Tuning a minibinder against a bacterial barrel domain

The target is a bacterial protein annotated as containing a transferrin-binding protein B C-lobe/N-lobe beta barrel domain. The site lies mostly across its strands, with a few loop residues alongside, and the binder is a helical protein of 63 residues.

Target sequence: MKQFITIMLAILLCCGCSGGSEFVAETGPFNGGFTNENGESIGAFSFTVINNVLQGTGVINHNGDNITVTISAALSGKVINGQVNNSTFGAGPLWGTFDNVSYAEGGFTFTGNAGVATTTGTWSAAIP

Starting binder: DLEEIFEDALRFFLNTGSLEAAYDFLKREFRKLKDPTPKDRLMFNEFFRLILELHEERKKKKQ

All structures and binding effects here are computed rather than measured. Each candidate makes substitutions in the binder and is compared with the current lead, initially the starting design.

The first candidate combines E20Y, K39L and L42I. On the binder's helix 2, E20 rests against target K78 and hydrogen-bonds to its backbone. On helix 3, K39 grazes target E37, while L42 sits against target E37, T120 and G121. Which is predicted to bind more tightly, candidate or lead?

Prediction: The lead, by a wide margin. The candidate has no reliable placement on the target, and the blame cannot be pinned on any one substitution.

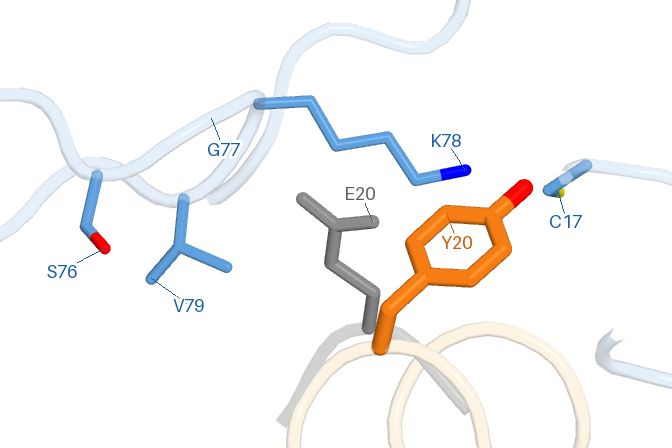
E20Y overlaid on the lead's pose near target G77, K78 and V79, with the old side chain gray, the new one orange and target residues blue. Each close-up shows one of several predicted models, with close polar atoms joined by dashes; the text goes by what most predictions agree on, which may be fewer bonds.

Assume P36V is introduced, at a binder loop proline with no lasting target contact. Is binding predicted to drop?

Prediction: Yes, it drops. Valine makes no lasting contact either, so contacts don't explain this. Proline's rigid ring may help shape the loop leading into helix 3.

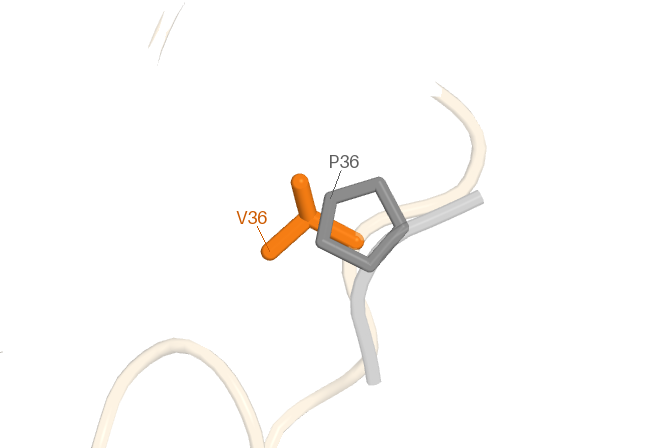
P36V, with no target residue close enough to draw.

The binder's K27, on helix 2, forms salt bridges with target D99 and E105. Is predicted binding better after K27Y, or not?

Prediction: It's worse, and the binding mode becomes uncertain. Neutral tyrosine presumably cannot replace a positive charge beside two acidic side chains.

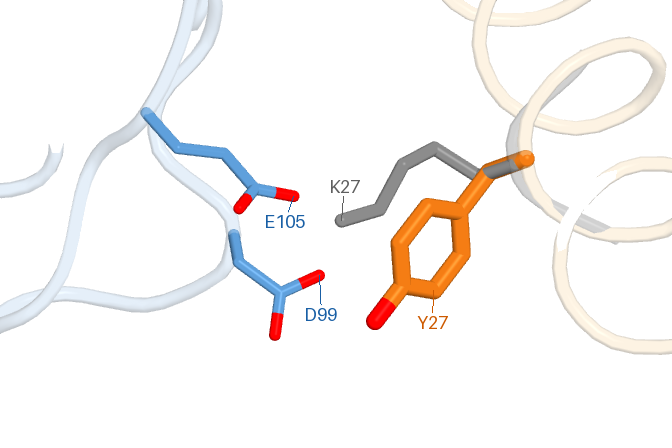
K27Y beside target D99 and E105.

Next come L19F, R49K and E56D together. On helix 2, binder L19 leans on target V79; on helix 3, R49 lies against target W95 and E56 brushes target N81. Does modelled binding get worse or better?

Prediction: Much worse, most likely, with no dependable pose. Each substitution keeps its broad chemical character, which suggests that shape matters at one or more of these positions.

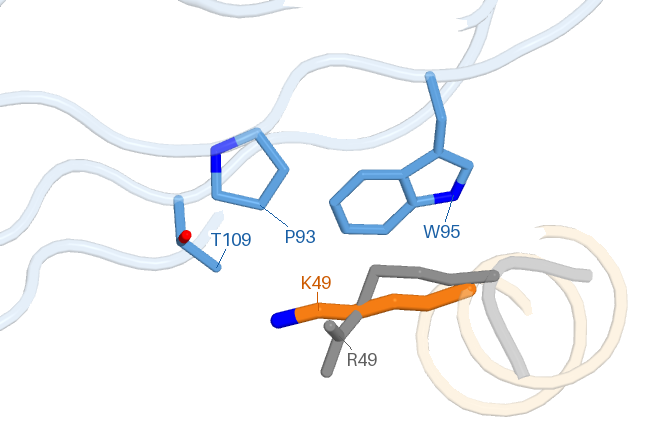
R49K overlaid on the lead's pose near target P93, W95 and T109.

R28L replaces a helix 2 arginine that has no steady target partner. Which version is expected to hold the target more tightly?

Prediction: Neither; they look about equivalent, and the lead stays. Leucine finds no partner either. Binder Y23 gains a hydrogen bond to target E105, with no evident benefit.

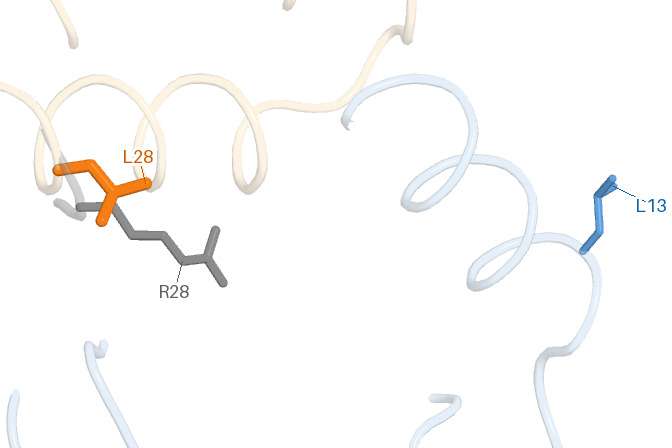
R28L near target L13.

Suppose K39V is made alone, changing the binder lysine that grazes target E37. Is binding predicted to fall?

Prediction: Yes, and the model no longer places the binder with confidence. So light a contact explains little, though lysine's charge may help near a glutamate.

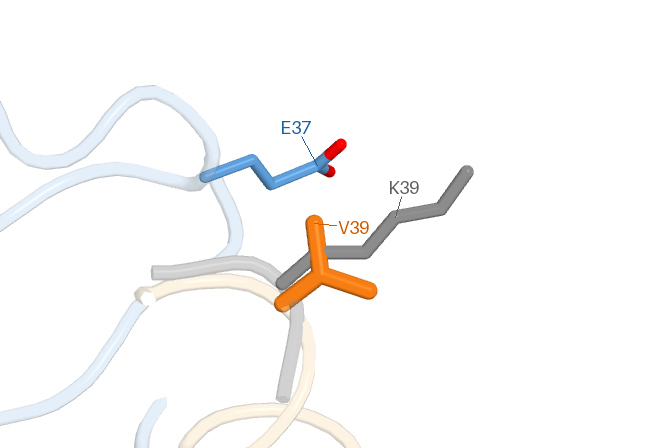
K39V next to target E37.

Binder E56, far along helix 3, only just reaches target N81. Does E56Y improve predicted binding, or not?

Prediction: No, it's worse. Tyrosine settles against target N81, and binder R49 gains a hydrogen bond to that same residue. The added contacts leave the decline unexplained.

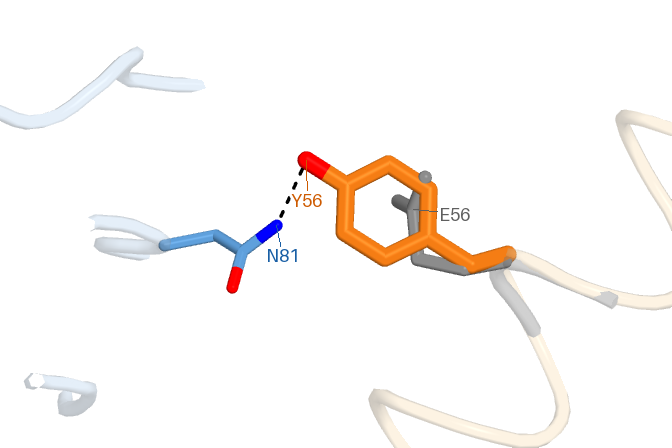
E56Y next to target N81.

R49Q changes only the binder arginine lying against target W95. Should we expect weaker or stronger binding?

Prediction: Far weaker, with no trustworthy pose. Arginine's long side chain and flat, charged tip suit an aromatic ring, and shorter, neutral glutamine probably cannot cover it as well. The earlier candidate carrying lysine here fits that reading without proving it.

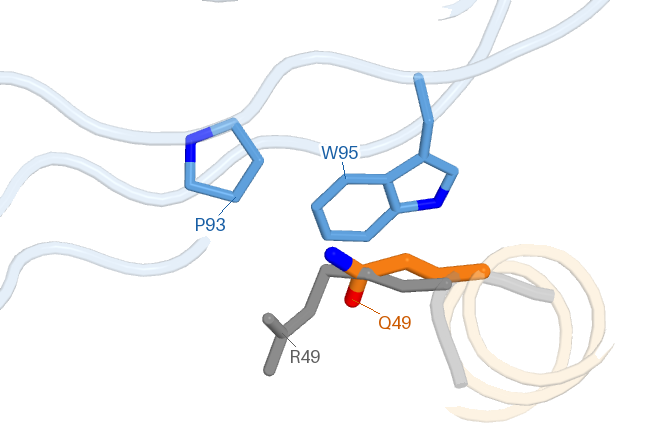
R49Q near target P93 and W95.

L42F puts a ring in place of the binder leucine that meets target E37, T120 and G121. Which is predicted to bind more tightly, candidate or lead?

Prediction: The lead. Phenylalanine keeps those neighbors and adds target T122, but binder D24 loses its salt bridge to target K78. Extra bulk here may disturb how the rest of the binder sits.

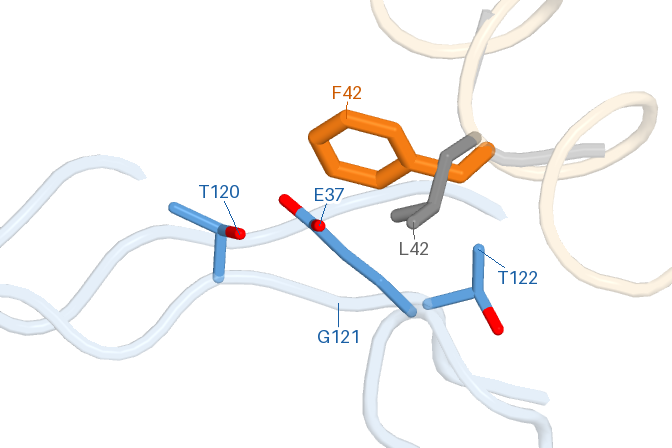
L42F among target E37, T120, G121 and T122.

Assume R41Y is introduced on helix 3, where the binder's arginine forms a salt bridge with target E105. Is binding predicted to drop?

Prediction: Yes, and the pose becomes doubtful. As with K27Y, the likely cost is a positive charge removed from beside the target's acidic patch.

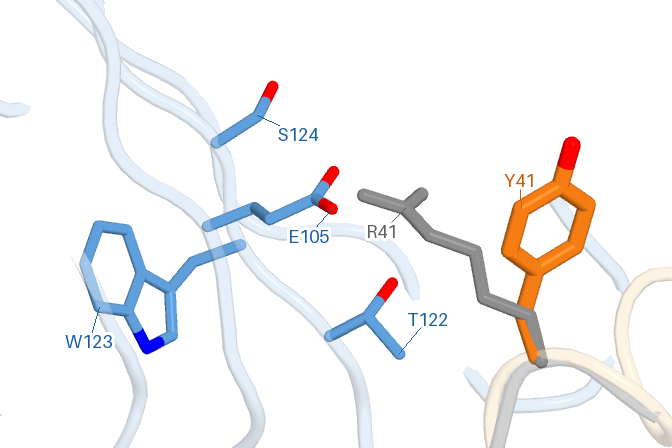
R41Y near target E105, T122, W123 and S124.

Another candidate joins Y23E, P38V and N45Y. Binder Y23, on helix 2, touches and hydrogen-bonds to target T97. On helix 3, P38 rests on target N38 and G39, while N45 makes a backbone hydrogen bond with target W95 and lies over target G106 and G107. Is modelled binding better, or not?

Prediction: It's much worse, with no convincing placement. A new acid near the acidic patch, a lost proline or a bulky ring over the glycines could each contribute.

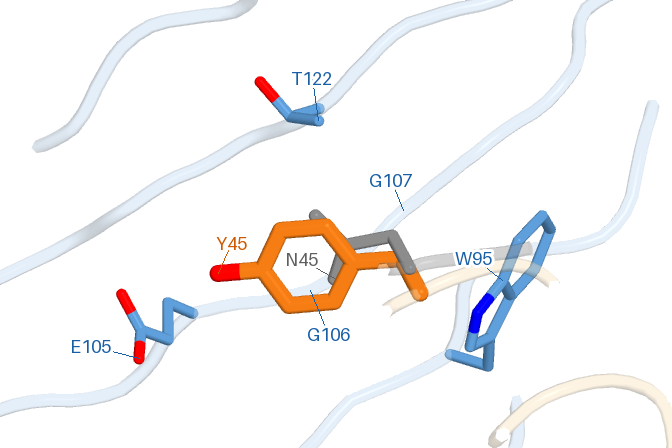
N45Y near target W95, E105, G106 and G107.

Binder E46, on helix 3, skims target W95 and T120. Does predicted binding get worse or better with E46N?

Prediction: Better, most likely, and this becomes the current lead. Asparagine skims only target W95. Binder Y23 gains a hydrogen bond to target E105, but that also appeared with R28L to no advantage. Shedding a negative charge near an acidic surface is a plausible explanation.

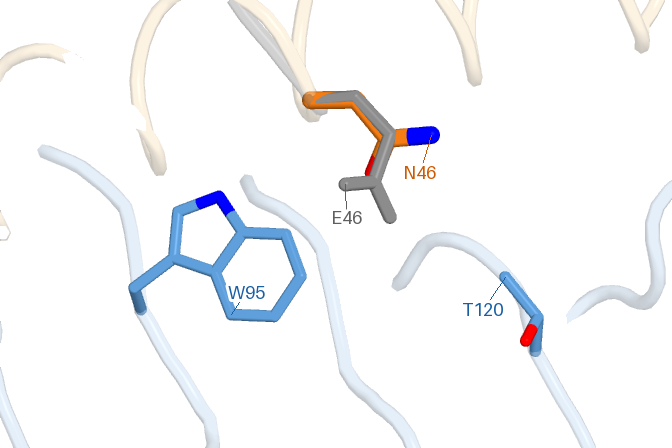
E46N near target W95 and T120.

On that background, L42V shortens the binder side chain facing target E37, T120 and G121. Which is expected to bind more tightly, candidate or lead?

Prediction: The candidate, so L42V is carried forward. Valine gives up target T120 but keeps the other two. Binder K39 now presses against target E37, and binder N45 gains a hydrogen bond to the backbone of target G107. A smaller side chain may let helix 3 sit closer, consistent with the setback from phenylalanine.

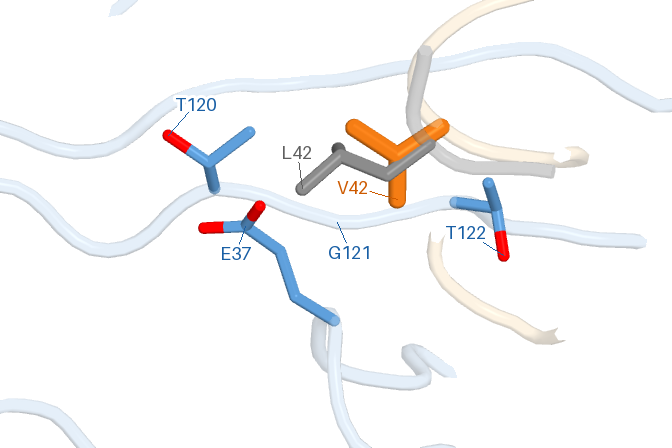
L42V among target E37, T120, G121 and T122.

Suppose Y23R, N45S and E56I are added together. Binder Y23 touches and hydrogen-bonds to target T97. Binder N45 lies against target W95, G106 and G107, with hydrogen bonds involving backbone atoms to W95 and G107, and binder E56 brushes target N81. Is binding predicted to drop?

Prediction: No, it rises, and all three substitutions enter the lead. Arginine keeps the target T97 contacts, hydrogen-bonds to the backbone of target F98 and forms a salt bridge with target D99, though it also nears the like charge of target K78. Serine packs less but keeps asparagine's hydrogen bonds and adds another to target W95. Isoleucine still only brushes target N81, and binder D24 loses its bridge to target K78. The new polar contacts may outweigh the costs, but no substitution can be credited alone.

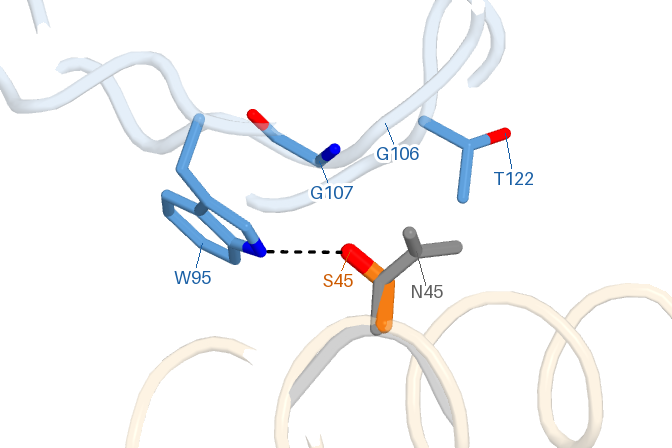
N45S near target W95, G106, G107 and T122.

Now consider V42T, R49Y and L52H, all on helix 3. Binder V42 meets target E37 and G121, R49 lies on target P93 and W95, and L52 rests against target N81. Is predicted binding better, or not?

Prediction: It's far worse, with no reliable pose. Losing the arginine is a suspect, given R49Q, but two nonpolar contacts also turn polar.

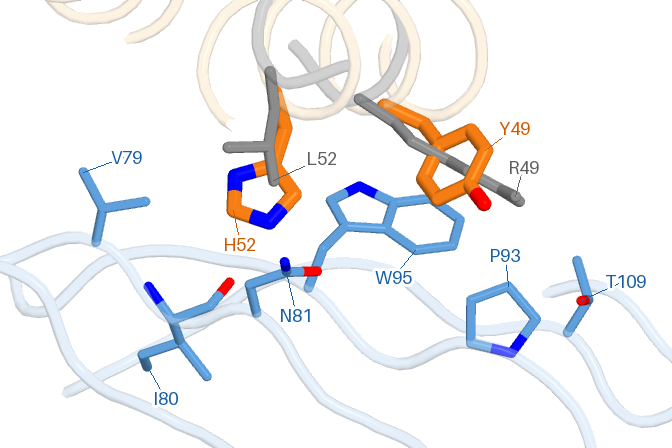
R49Y and L52H overlaid on the lead's pose near target V79, N81, P93 and W95.

A further candidate combines F6A, R23A and K27M. Binder F6, on helix 1, has no stable target contact. Binder R23 engages target T97, F98 and D99 and sits near target K78, while K27 bridges to target D99 and E105. Should we expect weaker or stronger binding?

Prediction: Far weaker, and the binder shifts position. Alanine 23 only touches target T97, and methionine 27 rests on target T97 and E105. Binder D24 and R31 form salt bridges with target K78 and D99 respectively, and binder V42 reaches target T122, yet these don't compensate. Removing two positive charges probably hurts, though F6A might also loosen the binder's fold.

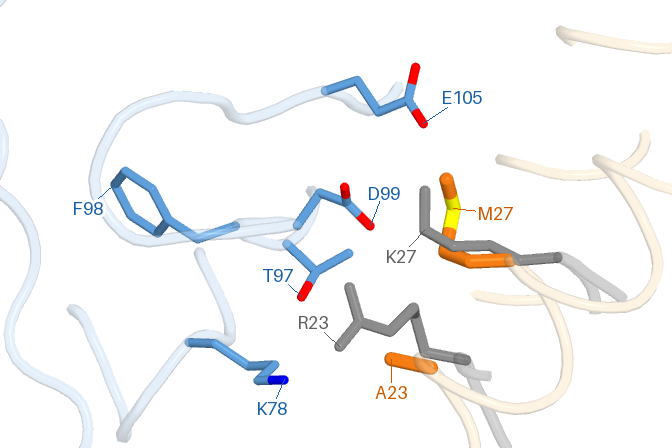
R23A and K27M near target K78, T97, F98, D99 and E105.

The best design overall carries Y23R, L42V, N45S, E46N and E56I. It is predicted to bind far better than the start, with a confidently modelled interface.

Final binder: DLEEIFEDALRFFLNTGSLEAARDFLKREFRKLKDPTPKDRVMFSNFFRLILELHIERKKKKQ

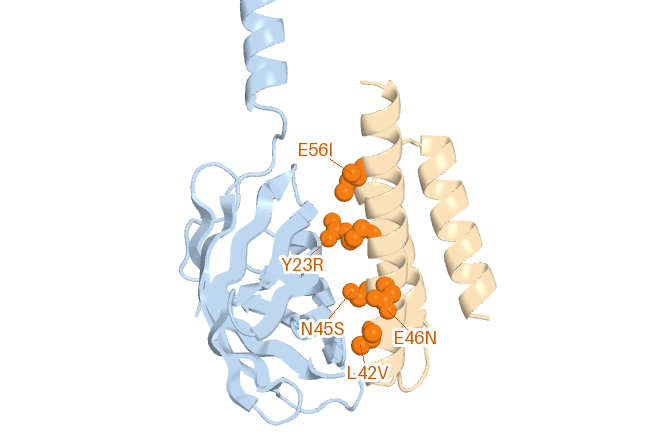
The final complex, with the target pale blue, the binder pale orange and side chains that differ from the start as orange spheres.

For this target, the predictions favor positive side chains facing its D99 and E105: lysine at binder position 27 and, less certainly, arginine at 23. Binder R41 also looks worth keeping, although its salt bridge is absent from the final model. On helix 3, they favor arginine at 49 over target P93 and W95, compact valine at 42 against target E37 and G121, lysine at 39 and neutral asparagine at 46. Small, polar serine at 45 appears to suit target W95 and G107, but is only tested in combination.

Binder L19 and F48 supply nonpolar packing around target V79, with L52 on target N81, P38 on the target's N38 and G39, and E20 on target K78; none is tested alone. The predictions argue against replacing the loop proline at 36, stripping positive charge from the interface, or placing aromatic rings at 27, 41, 42 or 56, even where they add contacts.